# Side-chain changes in a minibinder against MraZ

The binder covers a largely helical surface of the transcriptional regulator MraZ from Bacteroidota, where phenylalanine, leucine and alanine side chains lie among glutamines and charged residues. The binder is a 63-residue protein that meets this surface with its first helix and with nearby strands and loops. All structures and binding outcomes described here are computed predictions, and none has been checked by experiment.

Target sequence: MANIYGEYKVSMDAKGRLLVPADFCKQLPETERTRFHVKITKVGSLTLYTETQWAQAEASLARLNPLKAKAMEFKRQFLDGYRTLEVDSANRILIPKNLQDAAGLNKDIVFWAMGDQVEIWDAARKEAYMQSLSEDIELTDDLFS

Starting binder: MEEDELVVSVEVDGDDLSEIFDKFINFPNSTMWYDDDDGRWYFRFDDEEDYEEFRDFVEERLR

Co-folded model of the target and the binder:
Amino acid sequence: MANIYGEYKVSMDAKGRLLVPADFCKQLPETERTRFHVKITKVGSLTLYTETQWAQAEASLARLNPLKAKAMEFKRQFLDGYRTLEVDSANRILIPKNLQDAAGLNKDIVFWAMGDQVEIWDAARKEAYMQSLSEDIELTDDLFS
Amino acid sequence: MEEDELVVSVEVDGDDLSEIFDKFINFPNSTMWYDDDDGRWYFRFDDEEDYEEFRDFVEERLR
Repeated sequence: MANIYGEYKVSMDAKGRLLVPADFCKQLPETERTRFHVKITKVGSLTLYTETQWAQAEASLARLNPLKAKAMEFKRQFLDGYRTLEVDSANRILIPKNLQDAAGLNKDIVFWAMGDQVEIWDAARKEAYMQSLSEDIELTDDLFS
Repeated sequence: MEEDELVVSVEVDGDDLSEIFDKFINFPNSTMWYDDDDGRWYFRFDDEEDYEEFRDFVEERLR
């Protein structure tokens, strides 16, 4: 993914639709603006994969030997909860209910671009996550300052 | 026999493997395979800079 940075705030409606942030979308190649590949993360956000990243993932999974149990186990684990989200003519995506529940998404949403990664967070969950990191950093700084 | 230098291997599964794979997919000229003889996942790169970046990520992640 091209090095995109920033936090982009949007609102999700009760059905799970949200407007893709225009300032984020403008930084994507036009060919990557029509759909997004998403999965739940370990920390409770959604990871957004570009078409380029997803193409490499698909190629890598396709080269795995399906007769090997470990290869199939990884493939199943990697694809668990995967969805393609189409961007509609009004520049919105619909986040499926299972992903809304898994990521705790409720109204206030943040697209967080970190260069080679883009995540979609519930705003309150992201704030709580960042608070927990700041508390850890503060304790460490006190010990070494 | 002379190209093994740009290879990273790991014996991991689950969330650790998934995070390593998420980093790996940023390297489109690279390949991945599983060897059930030694139970390890292998990642081969054509570019020394890509190899070093991926190796450093894996080492930090697993240590």

Each design is made from, and compared with, the working design, meaning the best one so far. Changes are always in the binder.

## Gly14Ser + Leu17Glu

Gly14Ser + Leu17Glu gives a far lower predicted affinity. Both positions are in the first helix, where Gly14 only grazes target Gln77 and Leu17 rests against target Phe74. The changed binder has no reliable placement. Putting a carboxylate beside an aromatic ring is a likely cause, although the serine may contribute.

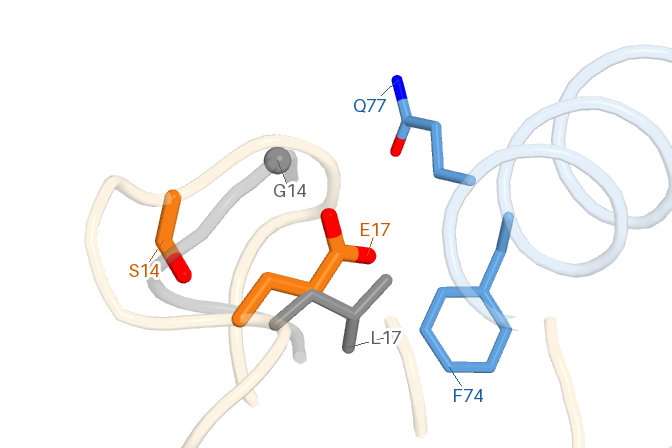
Leu17Glu and Gly14Ser are overlaid on the earlier pose near target Phe74 and Gln77, with old side chains gray, new ones orange and target residues blue. Only one of the repeated predictions is pictured each time, with dashes for its possible hydrogen bonds; the text counts only contacts that most of the models share.

## Phe21Arg + Asn26Tyr

With Phe21Arg + Asn26Tyr, predicted affinity is much lower. From the first helix, Phe21 sits among target Ala57, Ser60, Leu61, Phe74 and Phe78, while Asn26 hydrogen-bonds to target Gln53. No convincing complex emerges after the changes. Arginine probably cannot bury its charge in this mostly nonpolar pocket, and tyrosine may be too large to reproduce the hydrogen bond.

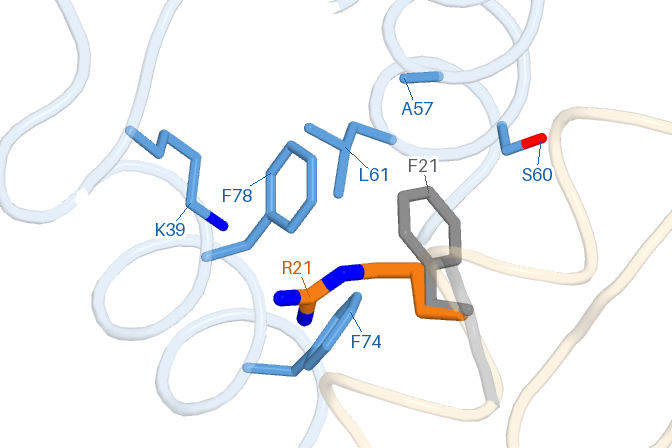
Phe21Arg is overlaid on the earlier pose among target Lys39, Ala57, Ser60, Leu61, Phe74 and Phe78.

## Leu17Glu + Phe21Met

Predicted affinity is far lower for Leu17Glu + Phe21Met. Both original side chains touch target Phe74, and without them the binding mode is uncertain. Methionine is nonpolar but lacks a flat ring. Since Leu17Glu also appears in an earlier large loss, the methionine's own effect is unknown.

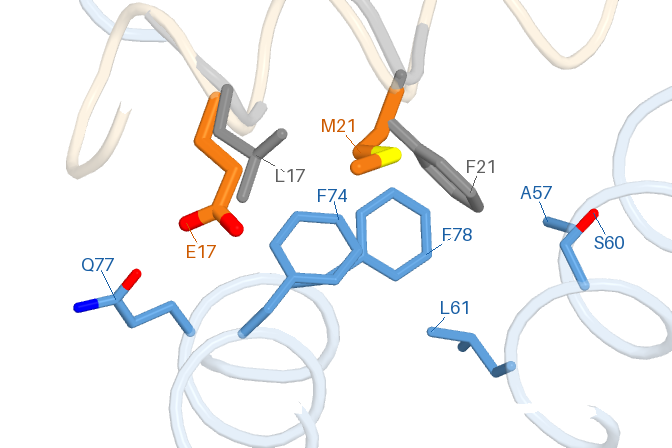
Phe21Met and Leu17Glu are superimposed on the earlier pose, with target residues including Leu61, Phe74 and Phe78.

## Arg61Trp

Arg61Trp leaves predicted affinity about the same and is not kept. Arg61, in the second helix, lies near the like charge of target Lys42, whereas tryptophan makes no persistent contact. Binder Trp41 also loses touch with target Ala71. Any repulsion from the arginine appears to cost little.

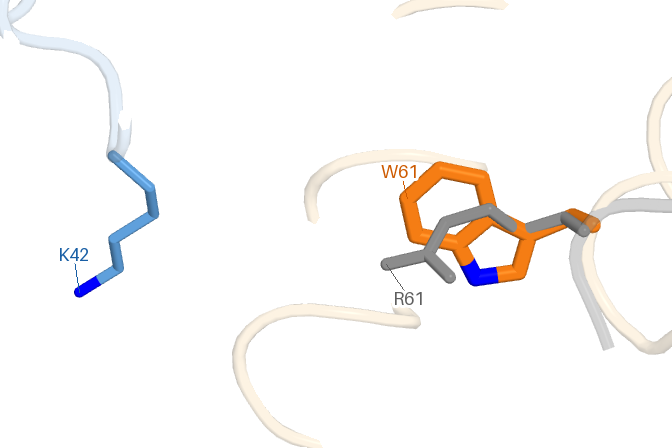
Arg61Trp is shown with target Lys42.

## Trp41Glu

Trp41Glu lowers predicted affinity sharply. Trp41, on the third strand, lies against target Leu64, Ala71 and Phe74, and the glutamate version cannot be placed with confidence. Because this change is made alone, the loss belongs to position 41, where the nonpolar target patch presumably offers a carboxylate nothing in exchange for its water.

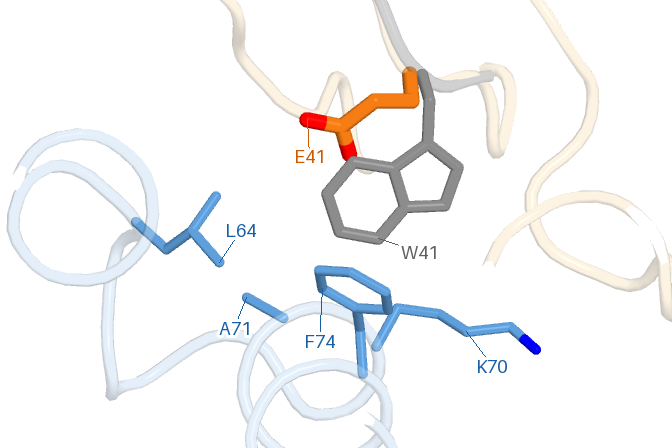
Trp41Glu is overlaid on the earlier pose beside target Leu64, Lys70, Ala71 and Phe74.

## Lys23Asn + Ile25Val

The design carrying Lys23Asn + Ile25Val has lower predicted affinity. In the first helix, Lys23 forms a salt bridge with target Asp116, but asparagine finds no lasting partner. Valine keeps the contacts of Ile25 with target Gln53, Gln56 and Ala57 but, being a carbon smaller, misses target Tyr49. Either loss could explain the decline.

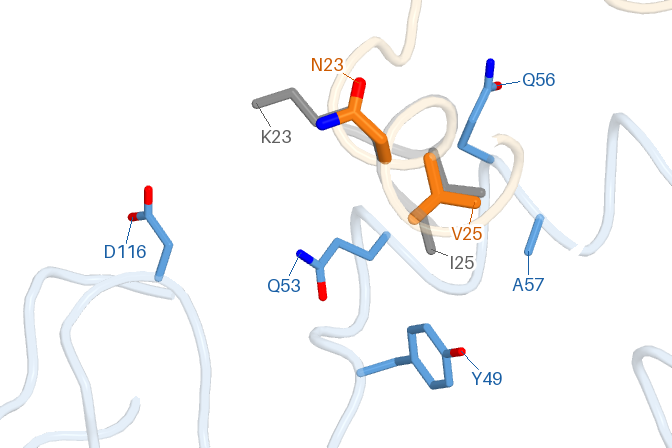
Ile25Val and Lys23Asn appear with target Tyr49, Gln53, Gln56, Ala57 and Asp116.

## Phe21Trp + Phe27Leu

After Phe21Trp + Phe27Leu, predicted affinity is far lower, and no dependable bound structure results. Loop residue Phe27 hydrogen-bonds to target Gln56 through its backbone, which leucine could in principle still do. Tryptophan may therefore be too large for the pocket that holds Phe21, although an effect of leucine on the loop's shape cannot be excluded.

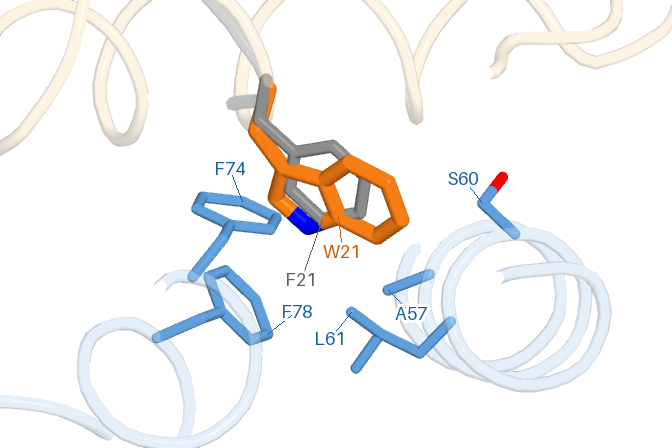
Phe21Trp is laid over the earlier pose among target Ala57, Ser60, Leu61, Phe74 and Phe78.

## Ser18Asn + Ile25Phe

Ser18Asn + Ile25Phe results in much lower predicted affinity. Ser18, in the first helix, only brushes target Phe74, while Ile25 fits between target Tyr49, Gln53, Gln56 and Ala57. The new design has no well-defined position on the target. A rigid ring may crowd the isoleucine's site, but the two changes are not separated.

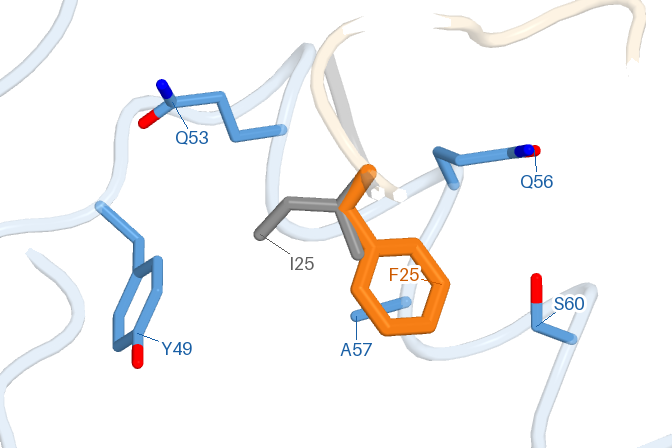
Ile25Phe is overlaid on the earlier pose with target Tyr49, Gln53, Gln56, Ala57 and Ser60.

## Asp15Trp + Ser30Tyr

For Asp15Trp + Ser30Tyr, predicted affinity is again far lower. Asp15, early in the first helix, forms a salt bridge with target Lys42, and loop residue Ser30 makes a backbone hydrogen bond to target Gln56. With both aromatic replacements, the complex is too uncertain to assign contacts. The lost charge pair, the added bulk or both may be responsible.

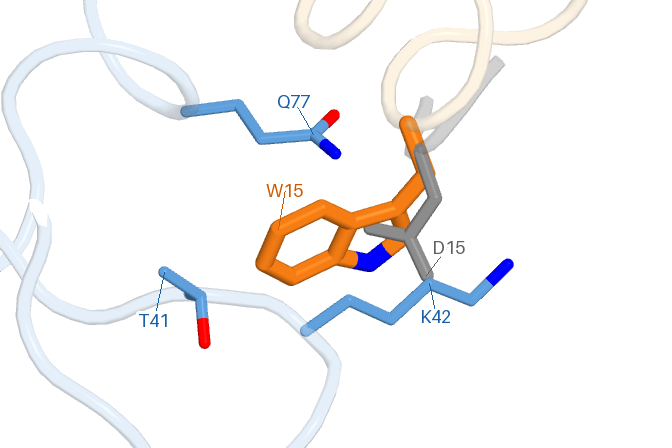
Asp15Trp is shown near target Thr41, Lys42 and Gln77.

## Trp41Phe

Trp41Phe gives higher predicted affinity, and this design replaces the starting binder as the working design. The smaller ring stays on target Phe74 and exchanges target Leu64 and Ala71 for Lys70. Elsewhere, binder Asn26 gains packing and a hydrogen bond with target Asp116, while binder Asp13 loses its salt bridge to target Lys70. Together with the glutamate result, this suggests that position 41 needs a nonpolar face and that a compact ring lets the binder settle better.

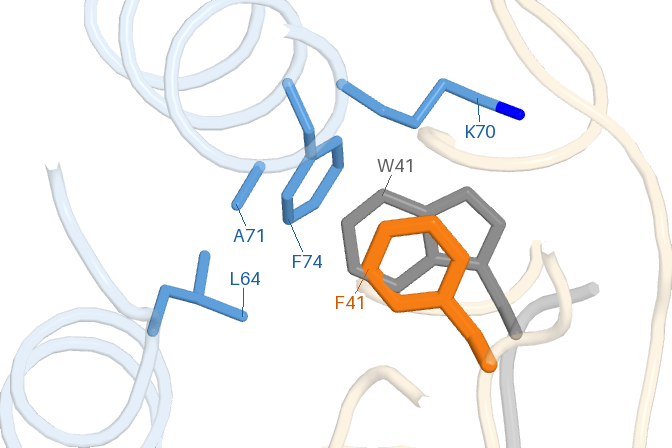
Trp41Phe appears with target Leu64, Lys70, Ala71 and Phe74.

## Gly14Tyr + Ser18Ile

Predicted affinity is higher with Gly14Tyr + Ser18Ile, and both changes are carried forward. Where glycine and serine hardly reach the target, Tyr14 lies against target Gln77 and Ile18 meets target Phe74, Gln77 and Phe78. Binder Tyr34 also gains contact with target Lys68 and Ala71, and binder Gly39 makes a backbone hydrogen bond to target Lys70. The larger side chains plausibly fill unused space along the helix, though neither can be credited alone.

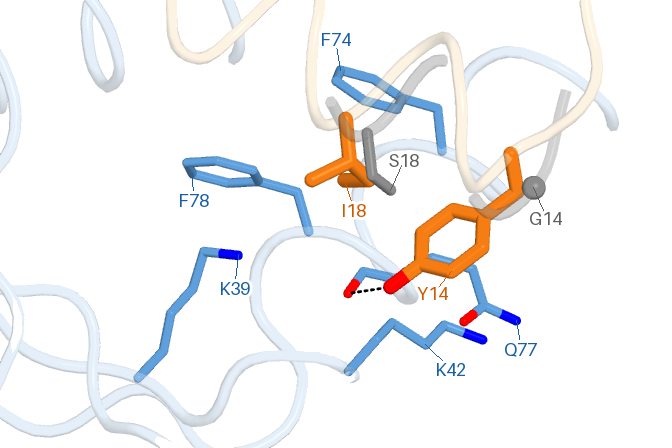
Gly14Tyr and Ser18Ile are shown with target Lys39, Lys42, Phe74, Gln77 and Phe78.

## Asp36Ser

Asp36Ser makes little difference to predicted affinity and is not adopted. This loop position trades a salt bridge with target Lys68 for a hydrogen bond and remains packed against that lysine. A neutral polar partner seems to serve about as well as a charged one.

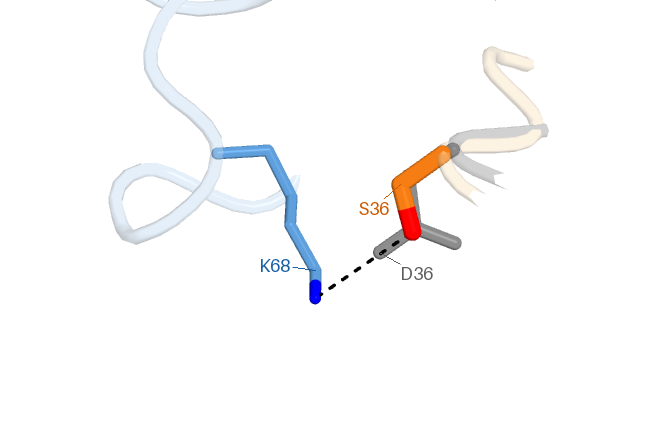
Asp36Ser is drawn beside target Lys68.

## Tyr14Asp + Phe24Gln

Tyr14Asp + Phe24Gln lowers predicted affinity. Aspartate loses the tyrosine's contact with target Gln77, and position 24, also in the first helix, swaps packing against target Gln56 for a hydrogen bond to target Ser60.

Other contacts shift too. Binder Asp15 holds target Lys42 by a backbone hydrogen bond instead of a salt bridge, and binder Thr31 leaves target Arg63. Target Lys70 loses its bond to binder Gly39 but gains binder Val12 and Asp13 as partners. The new interactions apparently do not repay what is lost.

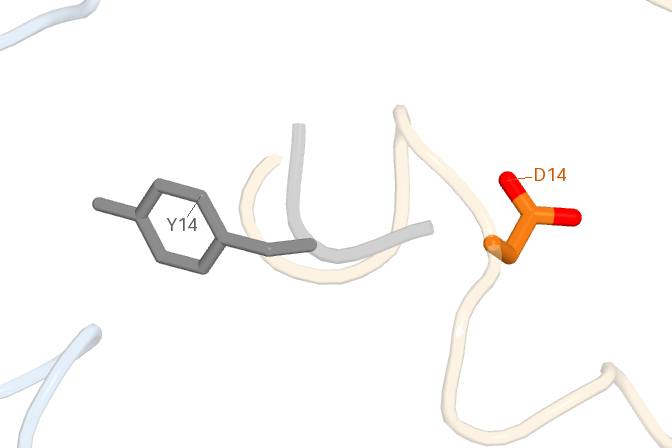
Tyr14Asp is shown with the old binder laid onto the new pose and no target residue close enough to draw.

## Ile25Met

With Ile25Met alone, predicted affinity is lower. Methionine retains target Tyr49, Gln53 and Ala57, gives up Gln56 and reaches Trp54 and Phe78, while binder Tyr34 loses target Lys68. The contacts do not clearly explain the decline. Considering valine and phenylalanine as well, the site may prefer isoleucine's particular combination of size and branching.

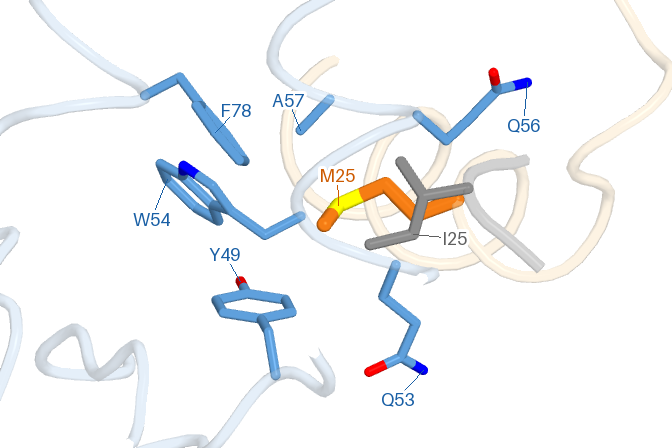
Ile25Met sits among target Tyr49, Gln53, Trp54, Gln56, Ala57 and Phe78.

## Met32Trp + Asp36Ser

Far lower predicted affinity follows Met32Trp + Asp36Ser. In the working design, Met32 on the second strand touches target Ser60 and Leu64, and Asp36 pairs with target Lys68. The changed binder finds no credible fit. Since Asp36Ser alone is neutral, tryptophan is the probable cause, perhaps because it cannot fit where a slender methionine does.

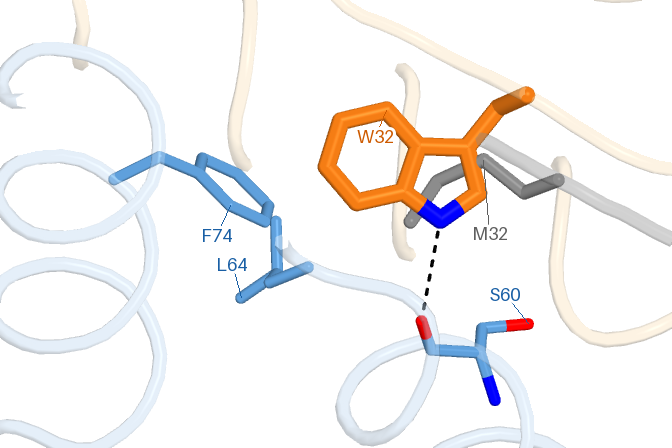
Met32Trp is shown with target Ser60, Leu64 and Phe74.

## Gly39Asp + Phe45Met

Gly39Asp + Phe45Met yields higher predicted affinity, so both changes enter the working design. On the third strand, Asp39 replaces glycine's backbone hydrogen bond to target Lys70 with packing and a salt bridge. Loop position 45 has no stable target contact before or after. Binder Val12 gains contact with target Lys70 as binder Phe41 loses it, and binder Met32 gains target Phe74 as binder Ile18 loses it. The charge pair is the most direct explanation, but an indirect contribution from Met45 remains possible.

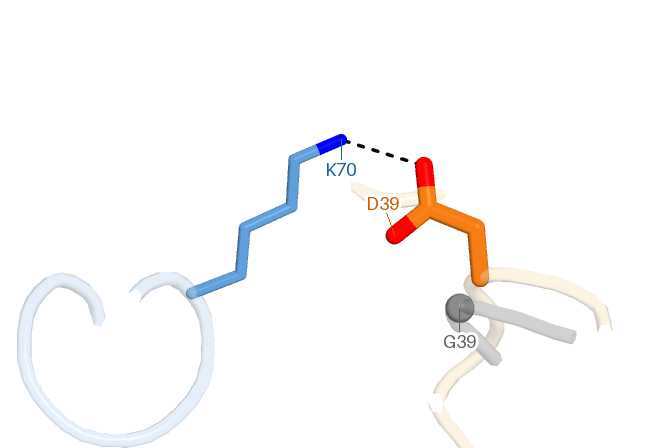
Gly39Asp is drawn beside target Lys70.

## Met1His + Phe57Tyr

Predicted affinity is essentially unchanged by Met1His + Phe57Tyr, and the pair is not kept. Neither the binder's N-terminal residue nor position 57 in its second helix engages the target steadily in either form, which fits the outcome.

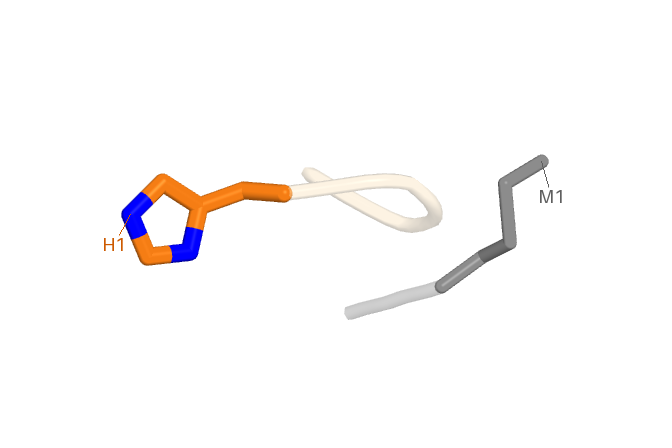
Met1His is shown with the old binder laid onto the new pose and no target residue within drawing range.

## Asp46Pro + Asp47Thr

Asp46Pro + Asp47Thr has about the same predicted affinity as the working design, which stays in place. These loop positions make no lasting target contact before or after. Binder Ser30 gains a hydrogen bond to target Gln56, without evident benefit.

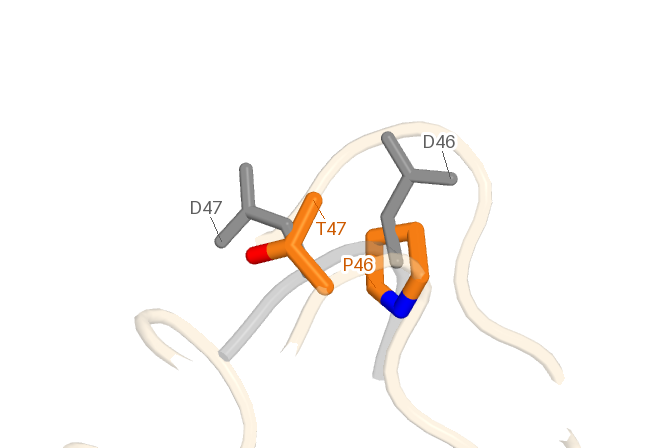
Asp46Pro and Asp47Thr appear with no target residue near enough to draw.

## Glu3Pro

With Glu3Pro, predicted affinity holds roughly level, and the change is not retained. Neither glutamate nor proline in this N-terminal loop keeps contact with the target, so the position probably matters little to the interface.

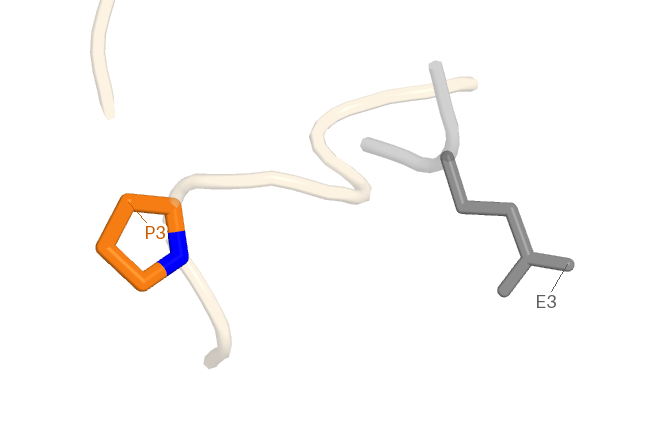
Glu3Pro is shown with the old binder superimposed on the new pose and no target residue close by.

## The resulting design and what the target favors

The best design overall carries Gly14Tyr + Ser18Ile + Gly39Asp + Trp41Phe + Phe45Met. Its predicted affinity is far higher than that of the starting binder, and its interface is modelled with confidence.

Final binder: MEEDELVVSVEVDYDDLIEIFDKFINFPNSTMWYDDDDDRFYFRMDDEEDYEEFRDFVEERLR

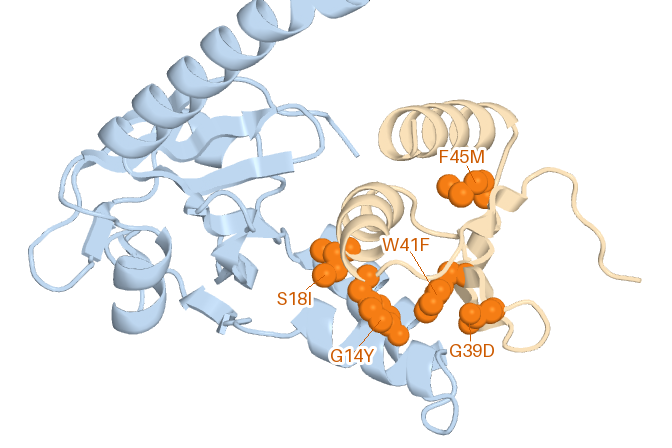
The whole final complex shows the target in pale blue and the binder in pale orange, with side chains that differ from the start as orange spheres.

The predictions favor a closely fitted nonpolar core around target Phe74, formed by binder Leu17, Phe21, Met32 and Phe41, with binder Ile25 beside target Tyr49 and Ala57. Single changes support phenylalanine over tryptophan or glutamate at position 41, and isoleucine over methionine at 25. The evidence for positions 17, 21 and 32 comes from paired changes. Tyr14 and Ile18 are favored together over glycine and serine. In the final complex both touch target Gln77, and the tyrosine also reaches target Glu73 and Phe74.

Around this core, the favored design has complementary polar groups. Binder Asp15, Asp36 and Asp39 pair with target Lys42, Lys68 and Lys70, respectively, although serine also serves at 36. Binder Lys23 pairs with target Asp116, Asp22 hydrogen-bonds to target Tyr49, and Asn26 to target Gln53 and Asp116.

The predictions argue against charge at binder positions 17, 21 and 41, and against larger aromatic side chains at 21, 25 and 32. Designs that replace Asp15 or Lys23 also fare worse, though each carries a second change. Changes confined to positions away from the target offer little predicted gain.